# Fitting a minibinder to the strands of a GIN domain

An exposed stretch of β-sheet poses a mixed chemical problem. Its backbone offers hydrogen bonds in fixed directions, while greasy and charged side chains sit side by side, and a binder has to cover the first kind without stranding the second away from water. The target here, an auto-transporter adhesin head GIN domain-containing protein from Bacteroidota, presents such a surface to a 73-residue minibinder. Every verdict on binding comes from a computed assessment of a predicted structure, with nothing measured.

Target sequence: MKHTLLLLLAFGLFTTMAEAQCRSFTKKNCLSSLDGYIQNDNYNSAILIPGDEAELMLTFLAGQDYRLIICSHPVLGEVAYEINDAGGKLLFDSRKNEPDVNYVDFKVETTQQLQIRVQVPETRTAIMHEGCVTVLVGSKS

Starting binder: MEIIVMLVGGEPLEVEVDENDNFYFPADQLDSFFAFLSRNGIDGVWVYKRPGEDRYFIYSEEMRRRILAALLQ

Co-folded model of the target and the binder:
């Protein structure tokens, strides 16, 4: 049902177009928050549904000032995120910060990988709407 | 259905690959999977878990291809 050969090809094309859609949404709605930061066109985007947990590991270089932004489509509701170190130590929890701020500014003492865990809220309805979530990272050297 | 066994620091990690080339692995092996990616210089890979599932799977077809290439080295 989910994955016929034609549907797989269309799904693959849809996934590529959805990534382009996530890029357009991200540029229009979130990119201005990185004004003054160096950023690239390779966004870290995923398409998620209510209740999804998703994790992304990124490398951060010592000596740089970073801004990390979670850019999520409103259909998903208020998406929560955590930043943990490689040992699982909690470094930042979006639920413990001001609601109007969708970014976190930080430096790392040493070049290291951090885990960004995203949690989409569950819905009370049976309808599972998909939406973009992009982790934007800007840096200043 | 195909099972690929990866060695991460000498420890096996089992990855299930379905007929549509989707990768799955048990949630308790997440740290081992990320360690494999780190050793191979791969970051920016999304893994996700649906509500009620006990396995992670990889979202991006591009990242699946990079992971397979690293496995074949």
């Amino acid at each position: 049902m989910k994955h016929t050969l034609l549907l797989l090809l269309a799904f693959g094309l849809f996934t590529t177009m959805a990534e382009a859609q996530c890029r357009s949404f991200t540029k229009k709605n979130c990119l201005s928050s990185l004004d003054g930061y160096i950023q690239n066109d390779n966004y870290n985007s995923a398409i998620l549904i209510p209740g999804d947990e998703a994790e992304l590991m990124l490398t951060f270089l010592a000596g740089q000032d970073y801004r990390l932004i979670i850019c999520s489509h409103p259909v998903l509701g208020e998406v929560a995120y955590e930043i943990n170190d490689a040992g699982g130590k909690l470094l930042f929890d979006s639920r413990k910060n001001e609601p109007d701020v969708n970014y976190v500014d930080f430096k790392v003492e040493t070049t290291q990988q951090l885990q960004i865990r995203v949690q989409v809220p569950e819905t009370r309805t049976a309808i599972m709407h998909e939406g973009c979530v992009t982790v934007l990272v800007g840096s200043k050297s | 259905m195909e099972i690929i066994v990866m060695l991460v620091g000498g420890e096996p990690l089992e990855v299930e690959v379905d007929e549509n080339d989707n990768f799955y692995f048990p949630a308790d092996q997440l740290d081992s999977f990320f360690a494999f990616l780190s050793r191979n210089g791969i970051d920016g890979v999304w893994v996700y878990k649906r509500p009620g599932e006990d396995r992670y799977f990889i979202y991006s077809e591009e990242m699946r291809r990079r992971i397979l290439a690293a496995l074949l080295q």

In the starting model, binder residues Gly44, Val47 and Lys49 form backbone hydrogen bonds with target Met57, Glu55 and Glu53, respectively. The binder's first helix and fifth strand lie alongside. Each variant is compared with the parent sequence, meaning the best design so far, and its substitutions carry forward only if it improves on that parent.

## 1. What does V45Y do in a binder loop?

V45Y is predicted to be deleterious. Valine and tyrosine both only graze target Glu55, Leu56 and Met57, so the ring adds little. Nearby contacts disappear, including the salt bridge from binder Lys49 to target Glu53, which suggests that the extra bulk disturbs the adjoining strand.

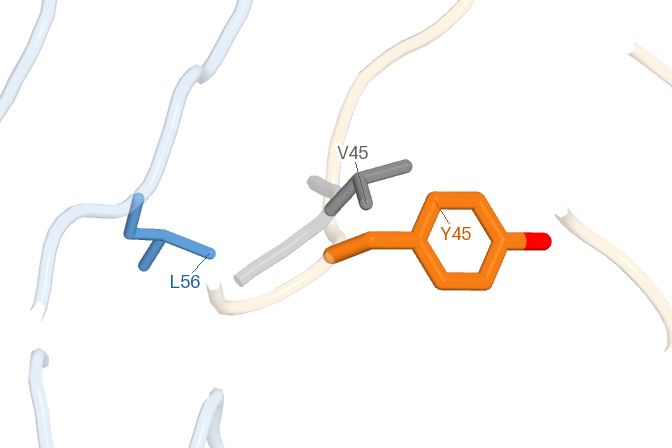
V45Y near target Leu56, with the old side chain in gray, the new one in orange and the target in blue. Only one of the repeated predictions is pictured each time, with dashes for its possible hydrogen bonds; some don't hold up in repeat predictions, and the text doesn't count them.

## 2. How do the arginines of Y48R/Y59R compare with tyrosines?

The pair is predicted to be neutral, so the parent sequence stays. On the binder's fourth strand, Tyr48 rests against target Ala54, whereas Arg48 lies against target Leu48, perhaps an even trade. At loop position 59, neither residue holds a steady contact.

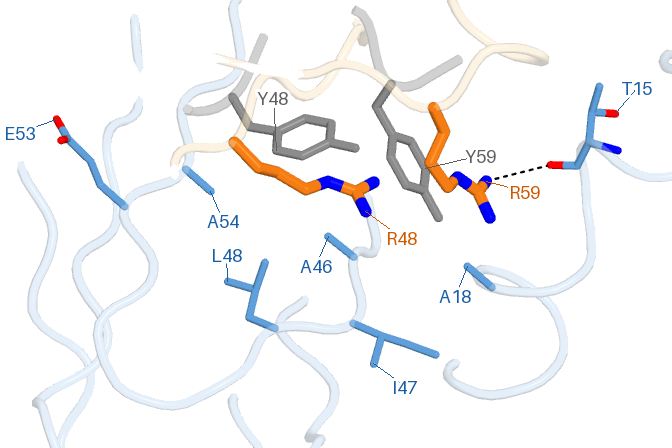
Y48R/Y59R, with target residues including Ile47, Leu48 and Ala54.

## 3. What happens with R55K/Y59Q?

This variant is predicted to bind more tightly and becomes the parent sequence. Unlike tyrosine, binder Gln59 settles against target Ile47 and hydrogen-bonds to its backbone, a natural role for an amide. Binder Tyr56 loses its hydrogen bond to target Glu53. Position 55, on the fifth strand, has no lasting contact either way, so glutamine is the likelier contributor, though this variant does not isolate it.

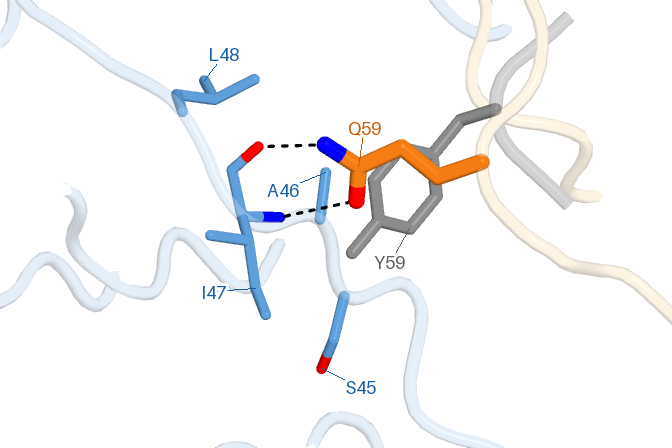
Y59Q beside target Ser45, Ala46, Ile47 and Leu48.

## 4. How does the binder respond to W46V?

Predicted binding weakens with W46V. From its loop, binder Trp46 spreads across target Asn44, Ser45, Ala46, Ala54, Glu55, Leu56, Val118 and Val135, and hydrogen-bonds to the backbone of that asparagine. Valine reaches only target Asn44 and Leu56, and the pose shifts. New contacts elsewhere apparently cannot replace a broad ring on this largely nonpolar patch.

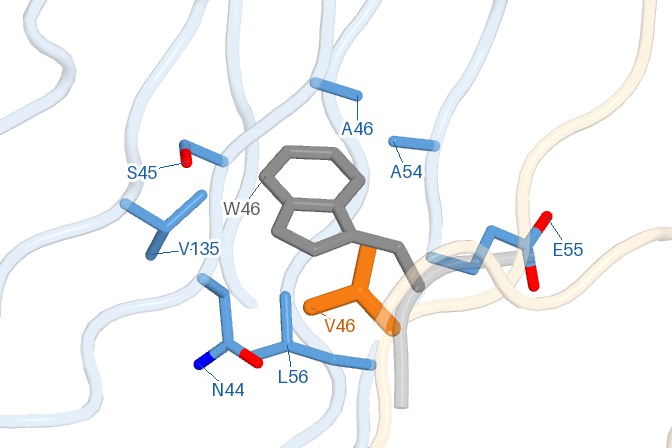
W46V among target residues including Asn44, Ala54, Leu56 and Val135.

## 5. What is the effect of Y56G on the fifth strand?

The substitution is predicted to be deleterious. In the current parent, binder Tyr56 hydrogen-bonds to target Glu55, and glycine has no side chain to do so. The pose shifts, and binder Lys49 loses its salt bridge to target Glu53. The tyrosine may help position the binder over these acidic residues.

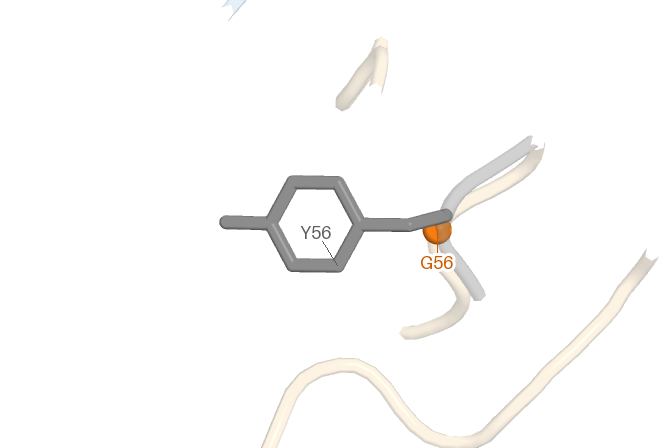
Y56G with the old binder laid onto the new pose and no target residue close enough to draw.

## 6. What does G44V change in the loop?

G44V is predicted to bind much more weakly. The backbone hydrogen bond to target Met57 survives, but binder Asp43 lets go of target Leu58 and the Thr59 backbone, and binder Gln59 loses its bond to target Ile47. Glycine may permit a loop shape or close approach that branched valine cannot.

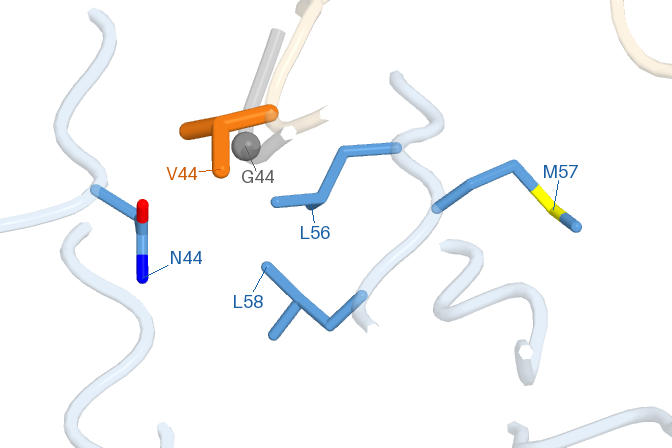
G44V near target Asn44, Leu56, Met57 and Leu58.

## 7. How does L30A/Q59Y fare?

Together the substitutions are predicted to be deleterious. Shortening Leu30 in the binder's first helix removes its contact with target Glu55, while Tyr59 gives up glutamine's hold on target Ile47. The salt bridge from binder Lys49 also goes. Either substitution, or both, could be responsible.

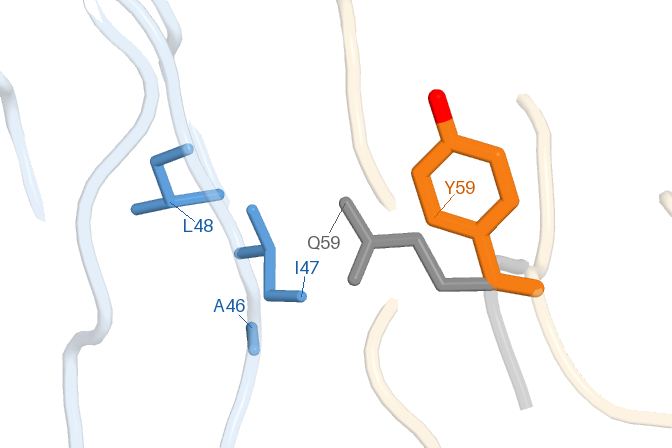
Q59Y beside target Ala46, Ile47 and Leu48.

## 8. What follows from W46A/V47K/K49T?

This variant is predicted to bind more weakly. Binder Ala46 touches only target Asn44, abandoning the nonpolar patch. The fourth strand keeps its backbone pairing, with Lys47 gaining a salt bridge to target Glu55 and Thr49 losing the one to target Glu53. The pose shifts, and binder Phe34 and Ser38 lose their contacts. Tryptophan's removal probably contributes, given W46V.

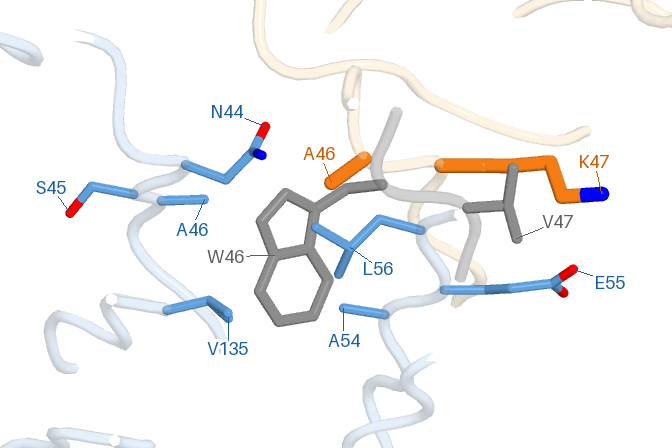
W46A/V47K, with target residues including Asn44, Glu55 and Leu56.

## 9. How does V47G/Y48M/R50K compare with its parent?

The combination is predicted to be strongly deleterious. In the parent, binder Val47 touches target Glu55, Tyr48 covers target Leu48 and Ala54, and Arg50 lies against target Ile49 while forming a salt bridge with Asp52. The variant cannot be placed reliably on the target, so its contacts are unknown. Glycine may loosen the strand, but no single substitution can be blamed.

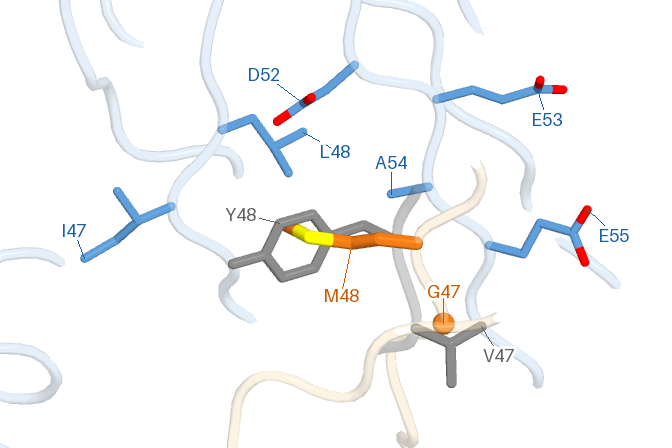
V47G/Y48M, with target residues including Leu48, Ala54 and Glu55.

## 10. What does S38Q/Q59Y do?

Weaker binding is predicted for this pair. In the binder's first helix, Ser38 hydrogen-bonds to target Gln113, whereas the longer Gln38 merely leans on it. Tyr59 again fails to engage target Ile47. That echo of variant 7 supports a role for Gln59, although both variants include another change.

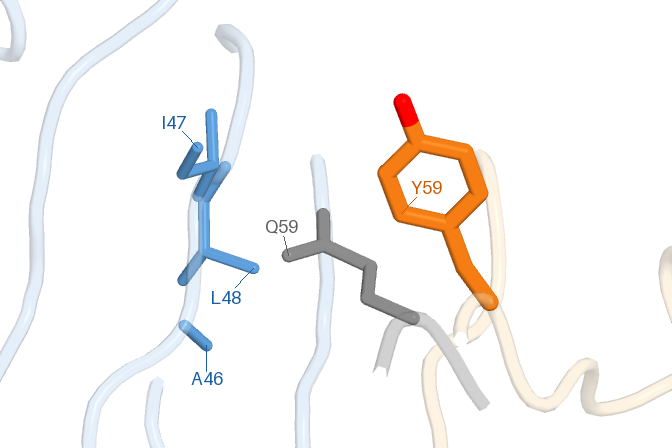
Q59Y with target Ala46, Ile47 and Leu48.

## 11. What difference does K49H make on the fourth strand?

K49H is predicted to be deleterious. Histidine keeps the backbone hydrogen bond to target Glu53 but loses lysine's salt bridge to it, plausibly because it is shorter and mostly uncharged at neutral pH. Binder Asp43 and Val47 also lose their packing against target Leu58 and Glu55, respectively.

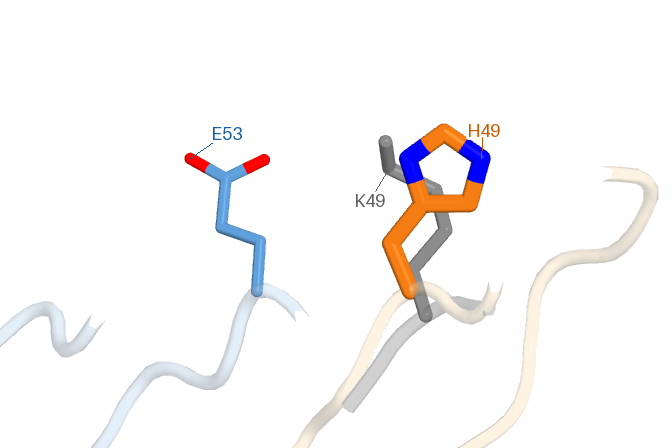
K49H beside target Glu53.

## 12. How does the longer acid of D43E behave?

D43E is predicted to be neutral and is not kept. In its loop, binder Asp43 touches target Leu58 and bonds to the Thr59 backbone, while Glu43 both rests on and hydrogen-bonds to Thr59. Binder Tyr56 also regains its bond to target Glu53. The two arrangements seem roughly equivalent.

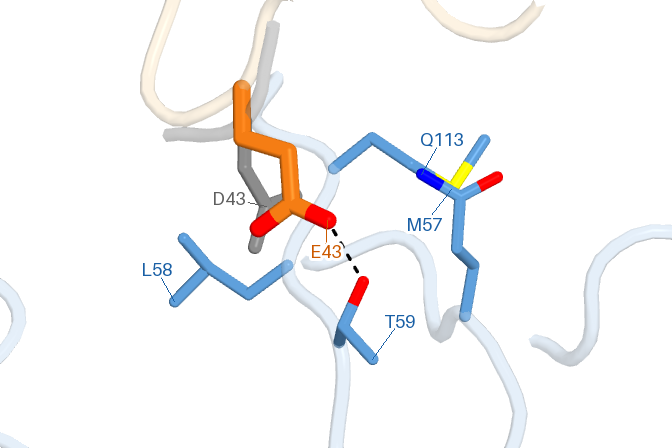
D43E near target Met57, Leu58, Thr59 and Gln113.

## 13. What happens when V47H puts a ring on the fourth strand?

The variant is predicted to bind far more weakly. Binder Val47 pairs with the backbone of target Glu55 and nestles against that residue, but with histidine no trustworthy complex emerges. Valine's compact, β-branched shape favors strands, so histidine may fit or support this segment poorly. There are no new contacts to confirm that.

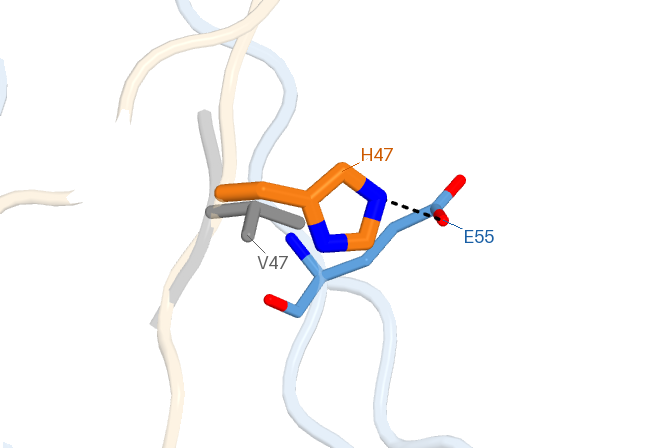
V47H beside target Glu55.

## 14. What is the result of L30I/F34E/R50W?

These substitutions are predicted to be highly deleterious, and the binder's position becomes uncertain. In the parent's first helix, Leu30 meets target Glu55, and Phe34 meets target Glu55, Met57 and Gln115. Glu34 would bring a negative charge toward an acid, while Trp50 could not keep arginine's salt bridge to target Asp52. Both are plausible costs, but they cannot be separated from each other or from L30I.

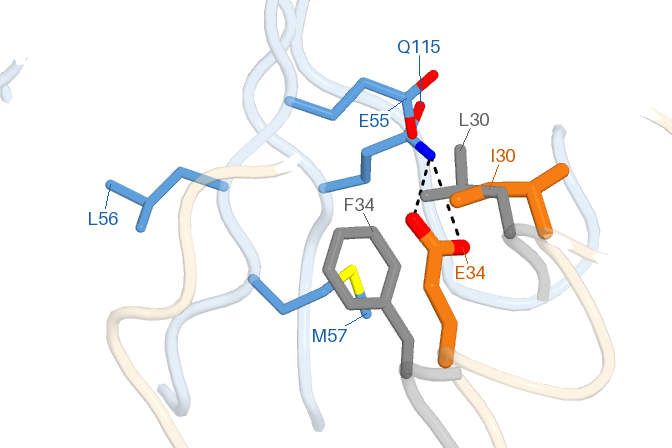
L30I/F34E near target Glu55, Leu56, Met57 and Gln115.

## 15. What does F23I do on the third strand?

F23I is predicted to be beneficial and joins the parent sequence. Neither residue makes steady contact with the target, although binder Tyr56 now lies against target Glu55. The contacts offer no direct explanation, and an adjustment within the binder's own fold is one possibility.

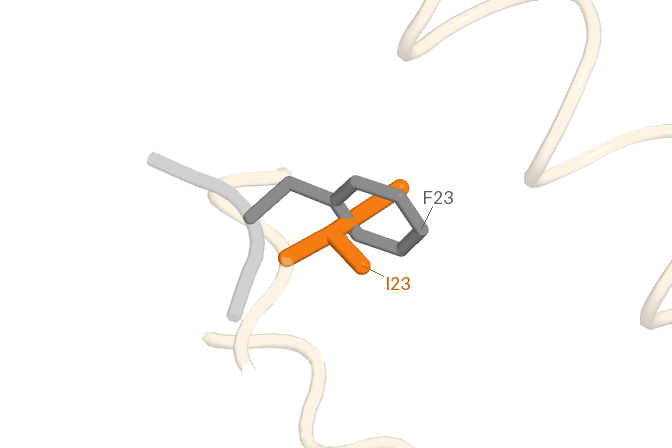
F23I, with no target residue close enough to draw.

## 16. How does the binder respond to F34W/Y48V/P51L?

This variant is predicted to bind much more tightly, and all three substitutions carry forward. Binder Trp34 keeps phenylalanine's contacts with target Glu55 and Met57, adds Leu56 and hydrogen-bonds to Gln115. Val48 stays on target Leu48 while exchanging Ala54 for Asp52. In the following loop, Leu51 retains proline's contact with target Gly51 and also reaches Glu122. Binder Tyr56 gains packing against target Glu53. Broader coverage may explain the gain, but the credit belongs to the set.

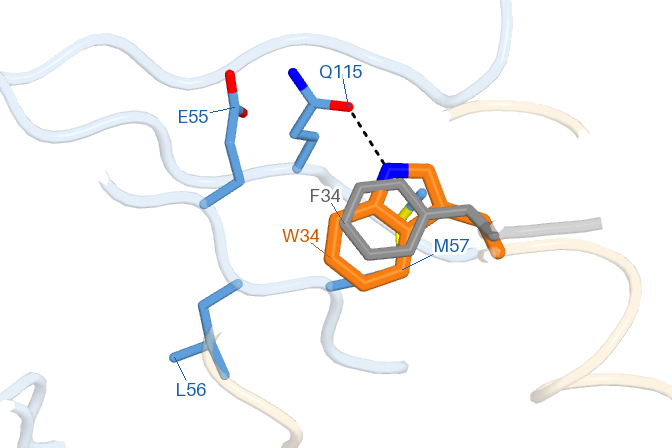
F34W with target Glu55, Leu56, Met57 and Gln115.

## 17. What comes of D43A/V47K/Y56G?

Far weaker binding is predicted. Binder position 43 is now peripheral, whether aspartate or alanine. Lys47 adds a salt bridge to target Glu55, but Gly56 forfeits tyrosine's hydrogen bonds and packing with target Glu53 and Glu55. Binder Trp34 and Trp46 also lose hydrogen bonds. As in variant 8, the new charge pair apparently cannot offset the accompanying losses.

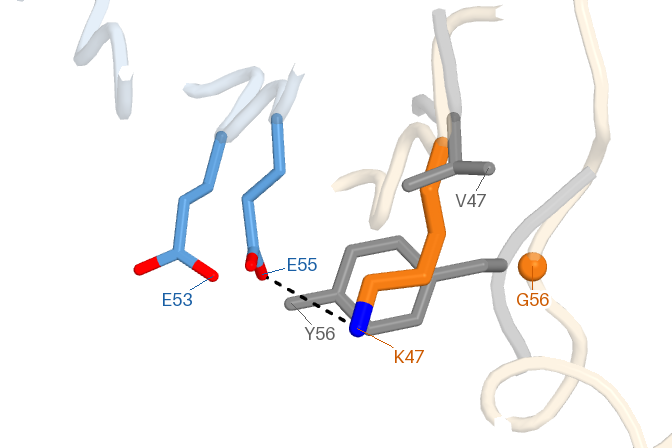
V47K/Y56G beside target Glu53 and Glu55.

## 18. What does K55R change on the fifth strand?

K55R is predicted to be neutral, so lysine stays. Neither side chain steadily engages the target. Binder Trp34 loses its bond to target Gln115 and Arg50 its packing against target Asp52, at no evident cost. This points further toward Y59Q as the useful part of variant 3.

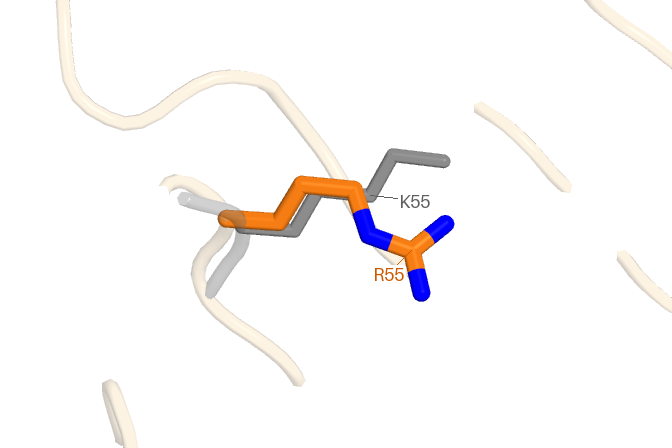
K55R, with no target residue near enough to show.

## 19. How do the two rings compare in W34F?

Predicted binding is essentially unchanged, and the parent keeps tryptophan. Binder Phe34 contacts target Glu55, Leu56, Met57 and Gln115 without the hydrogen bond, and binder Tyr56 loses its packing against target Glu53. Either ring seems adequate, so the gain in variant 16 probably comes from Y48V, P51L or both.

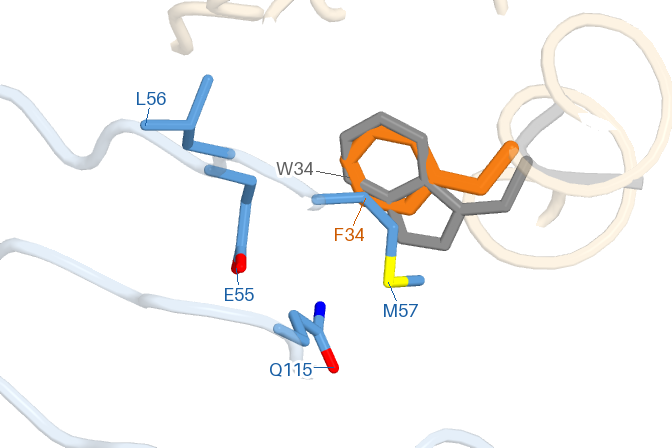
W34F near target Glu55, Leu56, Met57 and Gln115.

## What this target wants from a binder

The best design is variant 16, which differs from the start by F23I/F34W/Y48V/P51L/R55K/Y59Q. It is predicted to bind much more tightly than the starting binder, with a confidently modelled interface.

Final binder: MEIIVMLVGGEPLEVEVDENDNIYFPADQLDSFWAFLSRNGIDGVWVVKRLGEDKYFIQSEEMRRRILAALLQ

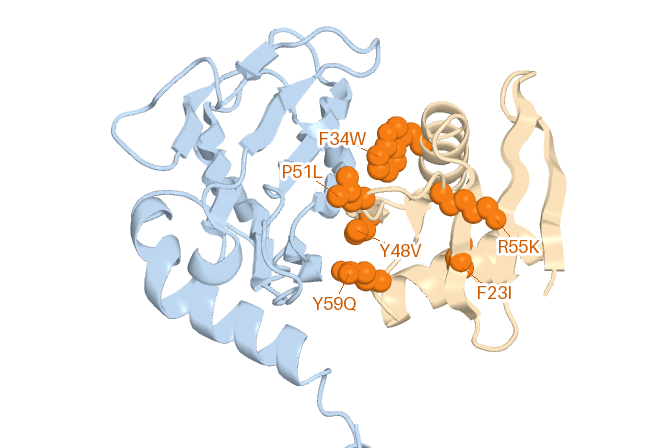
The final complex, with the target in pale blue, the binder in pale orange and side chains that differ from the start as orange spheres.

The predictions favor a binder strand that pairs with the backbone of target Glu53 and Glu55, with compact valine at position 47 and glycine at 44 in the preceding loop. Between them, Trp46 supplies a large ring for the patch around target Leu56, Val118 and Val135.

Around the target's acids, they favor a hydrogen-bonding tyrosine at binder position 56. Lysine is preferred to histidine at 49, although its salt bridge is absent from the final model. Binder Arg50 pairs with target Asp52 but is never changed alone. At the margins, the favored choices are an aromatic ring at 34 over target Met57, glutamine at 59 for the backbone of target Ile47, and binder Val48 together with Leu51. Isoleucine is favored at 23, away from the interface, while positions 43 and 55 tolerate swaps that keep their charge.

The predictions argue against shrinking binder Trp46 or Tyr56, and against valine at 44, tyrosine at 45 or histidine at 47. Combinations that put glycine in the pairing strand or an acid at 34, each while replacing Arg50, are also strongly disfavored.